# Shaping a nanobody against a GatB/YqeY domain

The target was a GatB/YqeY domain-containing protein from Eubacteriales: MKSKDKFRASNINMARAAVLQAEKVDNRTLDDEEVVEILSREVKRRKEAIAEFEKGNRQDLVEQTKSEIEILLEYLPKQLTEEEIADIVQQVVYETGANSIRDMGKVMSAAMSKLKGCADGTLVSLIVKQHLS

The starting nanobody, numbered sequentially rather than by an antibody scheme: QWQLVESGGGLVQAGGSLRLSCTASGFTISDSETGWYRQTAGNEREWVAFIETDGGTYYADSVKGRFTISRDNAKNTVYLQMNSLKPEDTAVYYCAAFEISFNARAHWGQGTPVTVSS

All structures and binding changes here come from a model's predictions of each variant's interface, not from measurements.

## CDR3 and the target's G117–T122 stretch

The first variant, S101G/N103L, changed two polar residues in the binder's CDR3. S101 had made a backbone hydrogen bond with target G121, while N103 had hydrogen-bonded to target S40 and rested against G117. The pair was predicted to boost binding and became the working design. G101 kept the backbone bond and also bonded to target T122, and L103 lay against target S40 and G117. Glycine's flexibility or leucine's nonpolar surface may have improved the fit, but their effects could not be separated.

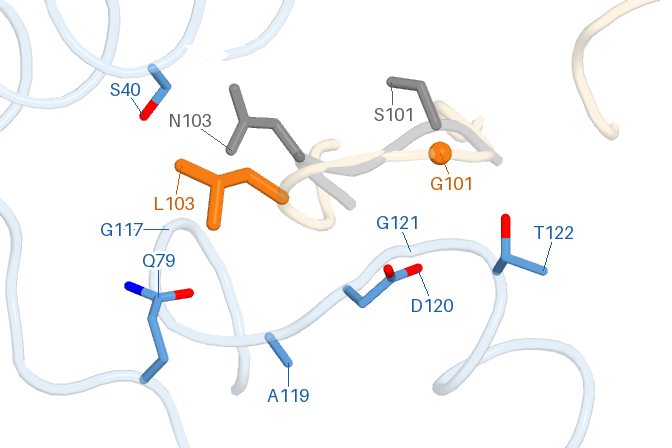
S101G/N103L near target S40, G117, G121 and T122, with the old binder laid onto the new pose, old side chains in gray, new ones in orange and target residues in blue. These views use one predicted model apiece and draw its polar contacts as dashes; the text counts only contacts that most of the models share.

Next door, I100L altered an isoleucine that touched target T122. This variant was predicted to bind more tightly and was kept. The leucine reached both G121 and T122 on the target, and binder E99 gained a salt bridge with target R41. Moving the side chain's branch one carbon away from the backbone probably let it settle more comfortably there.

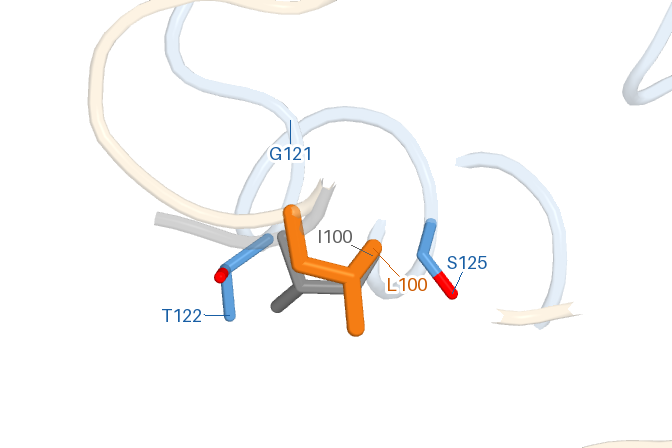
I100L beside target G121, T122 and S125.

L100K put a charged side chain in place of the leucine lying across target G121 and T122. It was predicted to bind far worse, so leucine stayed. The lysine touched only T122, and binder L103 lost contact with target S40. The likely problem was the cost of partly burying a charge that found no partner.

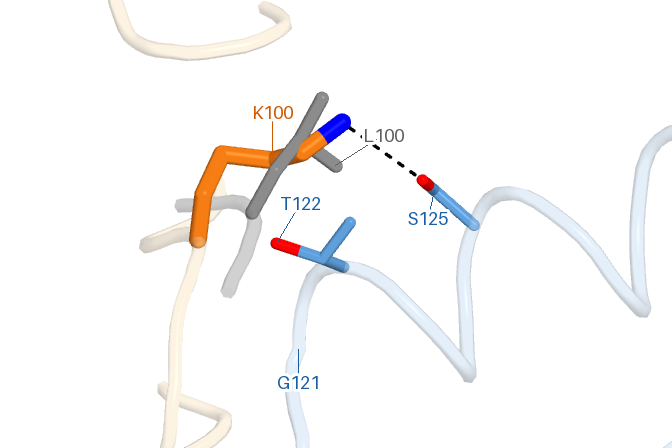
L100K beside target G121, T122 and S125.

L103Y/A104I enlarged two neighbors. Binder L103 had touched target S40, while A104 had nestled against target M112 and A119 and made backbone hydrogen bonds with G117 and A119. The variant scored far below the working design and was dropped. It could not be placed reliably on the target, leaving no new contacts to interpret. Extra bulk may have disrupted the close backbone pairing, though either mutation could have been responsible.

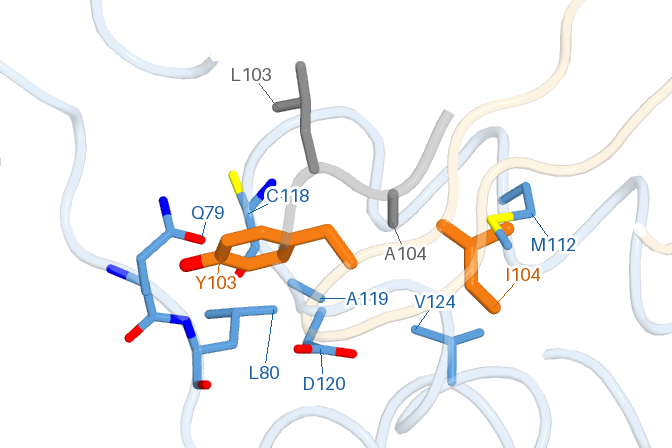
L103Y/A104I laid onto the earlier design's pose, near target Q79, M112, A119 and V124.

## The CDR3 tip and the neighboring loops

In CDR1, S32N changed a serine that made no consistent contact with the target. The mutation was computed to be favorable and was carried forward. The asparagine had no regular partner either, but two backbone hydrogen bonds appeared in CDR3, from binder L100 to target K44 and from binder L103 to target A119. Any effect was presumably indirect, since the local contacts did not explain it.

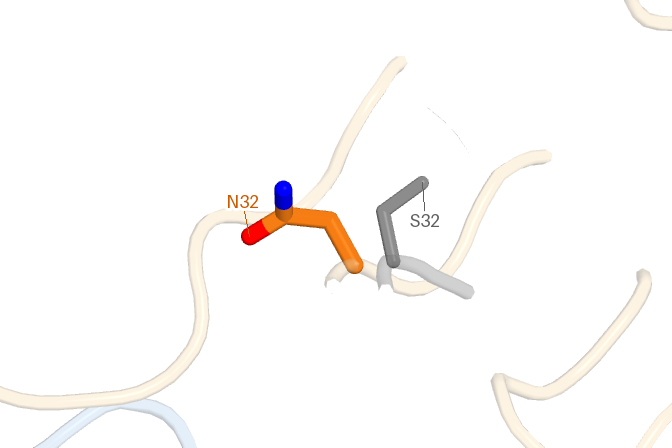
S32N in the binder's CDR1, with no target residue near enough to draw.

G101Y added an aromatic ring to the glycine whose backbone bonded to target G121 and T122. The variant was predicted to bind more weakly and was set aside. Y101 leaned on target K44, and the bonds to G121 and T122 passed to its neighbors. Binder E99 lost its salt bridges with target R41 and K44, and binder W2 came away from R41. The ring seemed to rearrange the loop at the expense of those charge pairs.

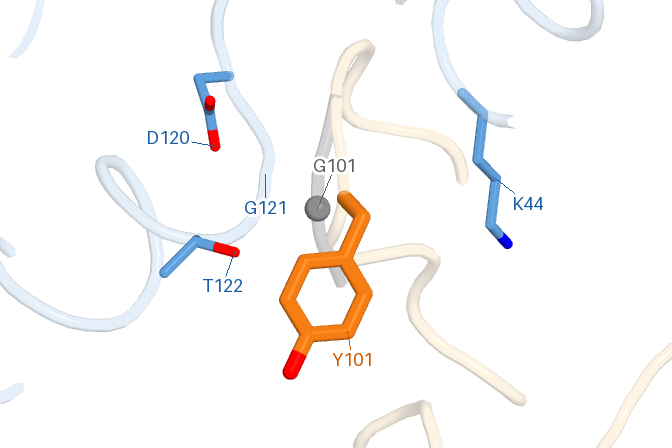
G101Y among target K44, D120, G121 and T122.

N32S/E33D/E52F/F102G spanned all three loops. Binder N32 had no lasting contact, E33 hydrogen-bonded to target S125, and E52 formed a salt bridge with target K129. F102 occupied a patch made of target S40, V43, K47, L73, L76 and Q79. Together the mutations were predicted to diminish binding, and the set was rejected. D33 still bonded to S125, F52 touched target M104 and K129 without the salt bridge, and G102 traded the ring's contacts for a backbone bond with target G121. Losing the charge pair was one plausible cost, but no single mutation could be blamed.

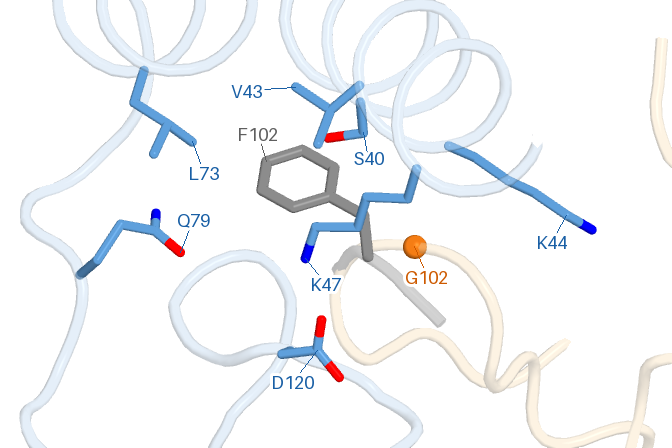
F102G, one of this variant's mutations, near target S40, V43, K47, L73 and Q79.

R105F replaced a CDR3 arginine that formed a salt bridge with target E37 but also sat near the like charge of target R41. Predicted binding was essentially unchanged, and the working design kept its arginine. The phenylalanine lay against target E37, S40 and K116, while binder F102 lost touch with target S40 and L76. New packing and relief from repulsion may have roughly balanced the lost interactions.

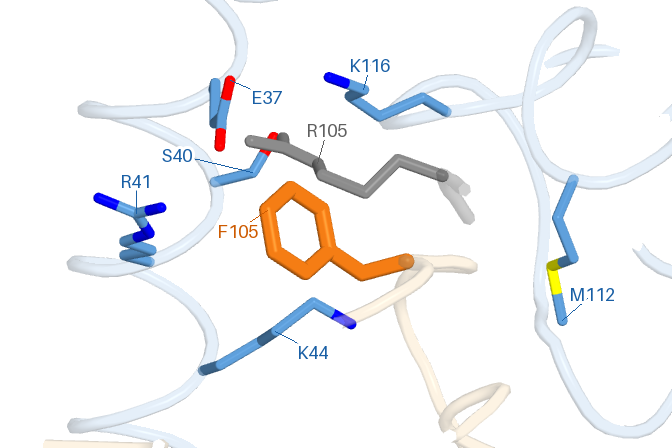
R105F near target E37, S40, R41 and K116.

In T34M/G56T/F102G/R105S, the first two mutations fell at sites with no persistent target contact. The others removed the ring on the target's V43/L73 patch and the arginine near target E37 and R41. This combination was predicted to bind better and became the working design. M34 and T56 found no regular partners, G102 made a backbone bond with target G121, and S105 only grazed target M112 and K116. Binder D31 gained a salt bridge with target K44, although it also approached the negative E48. Smaller side chains may have let the loops resettle. F102G had now appeared with opposite outcomes, so the ring was dispensable in this setting, but its removal was not shown to help.

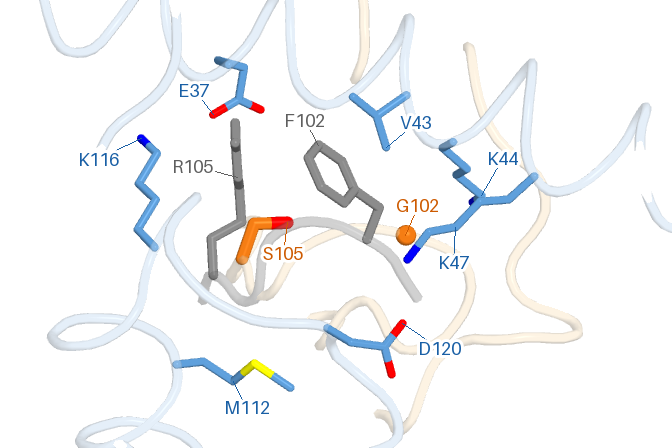
F102G and R105S near target E37, V43, K44, M112 and K116.

T28E introduced a negative charge in CDR1, where threonine had only brushed target K44. The variant scored about level with the working design and was not adopted. The glutamate formed no stable contact, suggesting that it stayed in solvent instead of pairing with the lysine.

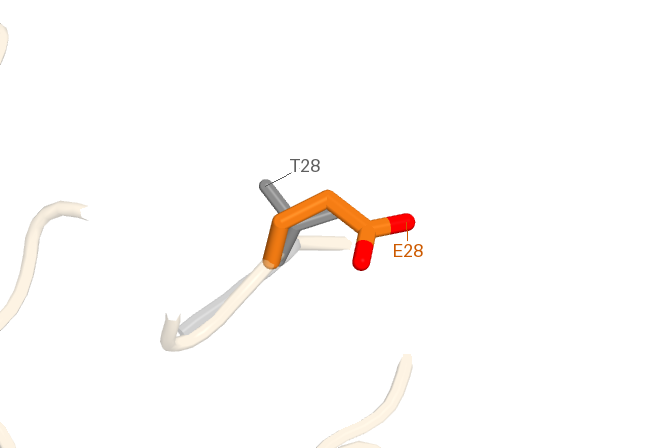
T28E in the binder's CDR1, with no target residue within drawing range.

## The CDR2 face and CDR3's backbone contacts

Y58L swapped out a CDR2 tyrosine that spread over target I101, R102 and M104. The mutation was computed to be unfavorable, and tyrosine was retained. Leucine reached only M104, and the salt bridge between binder D31 and target K44 also disappeared. A broad, flat ring apparently covered this surface in a way that a shorter, branched side chain could not.

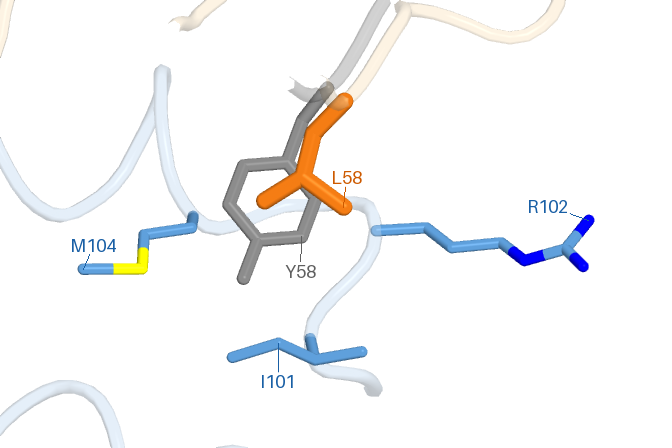
Y58L against target I101, R102 and M104.

Back in CDR3, L100D replaced the leucine that covered target G121 and T122 and bonded to T122 through its backbone. It scored below the working design and was discarded. Aspartate preserved the hydrogen bonds but lost the packing. With both charges now disfavored at this position, nonpolar contact looked like the side chain's main contribution.

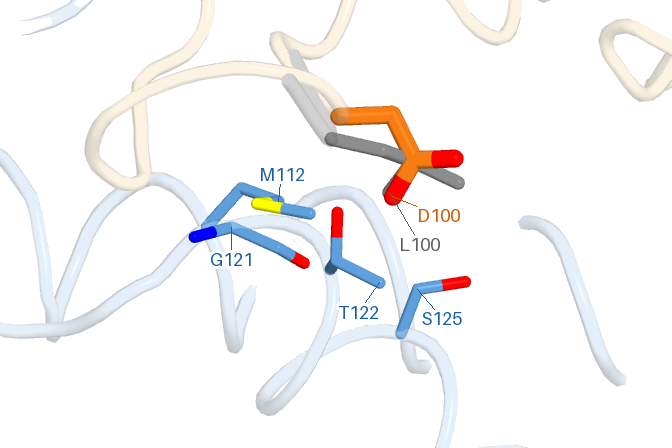
L100D near target M112, G121, T122 and S125.

G102Y returned an aromatic ring to the position where glycine made a backbone bond with target G121. The variant was predicted to bind much more weakly, so glycine remained. Tyrosine contacted target V43, K47 and L73, much as phenylalanine once had, but its backbone bonded to target D120 instead. Binder G101 took over the bond to G121, L100 lost its backbone-to-backbone bond with target T122, and A104 left target L115. Filling the patch may have pulled this version of the loop out of alignment, or the hydroxyl may have been costly to bury.

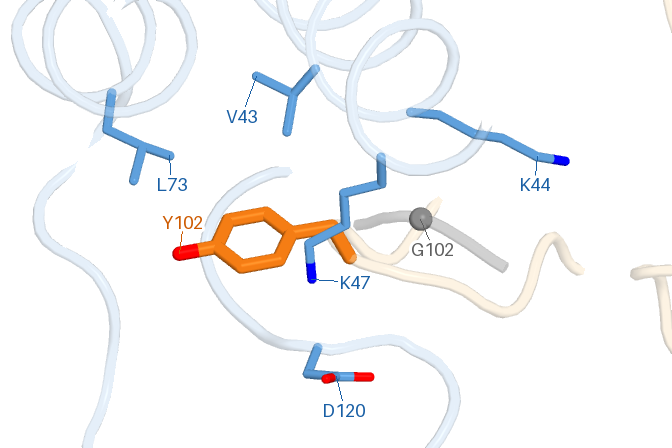
G102Y among target V43, K44, K47, L73 and D120.

F50L/E99I changed a CDR2 phenylalanine resting on target M104, G105 and M108, along with a CDR3 glutamate paired with target K44. The double mutation was predicted to diminish binding and was not kept. L50 touched only M104. I99 still lay against K44 but could not form a salt bridge, and binder D31 lost its bridge to that lysine too. Reduced packing, lost charge pairing or both could have accounted for the result.

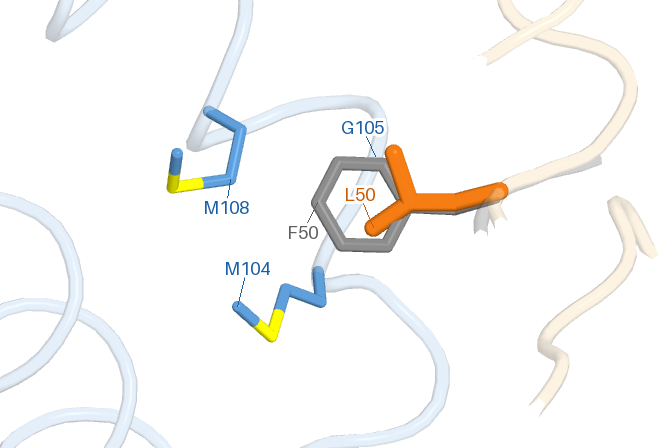
F50L, one of this variant's mutations, against target M104, G105 and M108.

A104Y enlarged the alanine that touched target L115 and paired with the backbone of G117 and A119. This variant was predicted to bind worse, leaving alanine in place. Tyrosine kept those bonds, hydrogen-bonded to the backbone of target M108, and pressed against target M108, A111, M112, L115, G121 and V124. Elsewhere, binder L100 lost its packing against target T122, and binder H107 lost a hydrogen bond to target E37. Making room for the ring probably cost more than its new contacts returned.

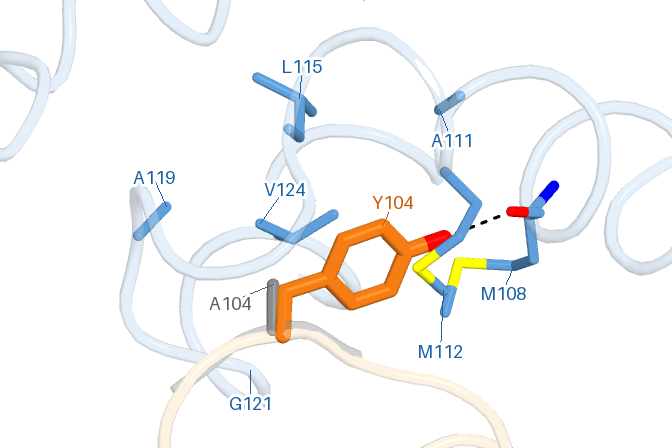
A104Y surrounded by target M108, A111, M112, L115, A119, G121 and V124.

## The whole interface

The best design overall was the one produced by T34M/G56T/F102G/R105S, which also carried S32N, I100L, S101G and N103L. It was predicted to bind far better than the starting nanobody, and its interface was modelled with confidence.

Its sequence: QWQLVESGGGLVQAGGSLRLSCTASGFTISDNEMGWYRQTAGNEREWVAFIETDGTTYYADSVKGRFTISRDNAKNTVYLQMNSLKPEDTAVYYCAAFELGGLASAHWGQGTPVTVSS

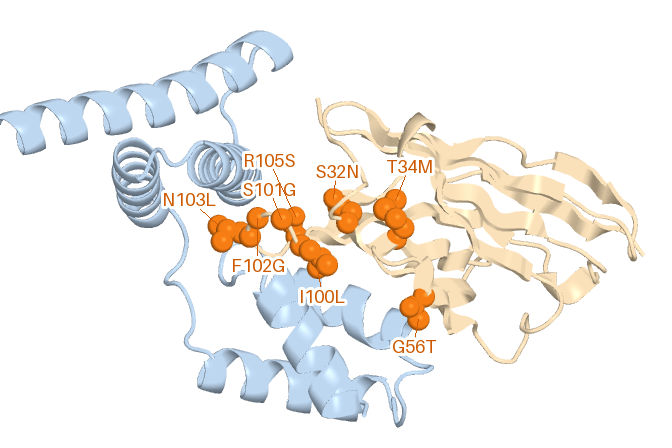
The final complex, with the target in pale blue, the binder in pale orange and side chains that differ from the start as orange spheres.

Against this target, the predictions favored a CDR3 whose backbone bonded closely to target G117, A119, G121 and T122. Leucine suited binder position 100 better than isoleucine or a charged residue, and glycine at 101 and 102 and alanine at 104 each outperformed tyrosine. Binder L103 and S105 belonged to favorable combinations, though neither was introduced alone.

Around that loop, the favored design laid aromatic side chains on the target's I101–M112 stretch: binder Y58, supported by a single mutation, F50, tested only in a pair, and the untested Y37, W47 and F98. It also met target lysines with acidic residues, placing binder D31 and E99 at K44 and binder E52 at K129, although those bridges were never tested in isolation.

The predictions argued against charge at binder position 100, trading the ring at 58 for leucine, and adding bulk to the small CDR3 residues at 101, 102 and 104, even when the larger side chain touched more of the target.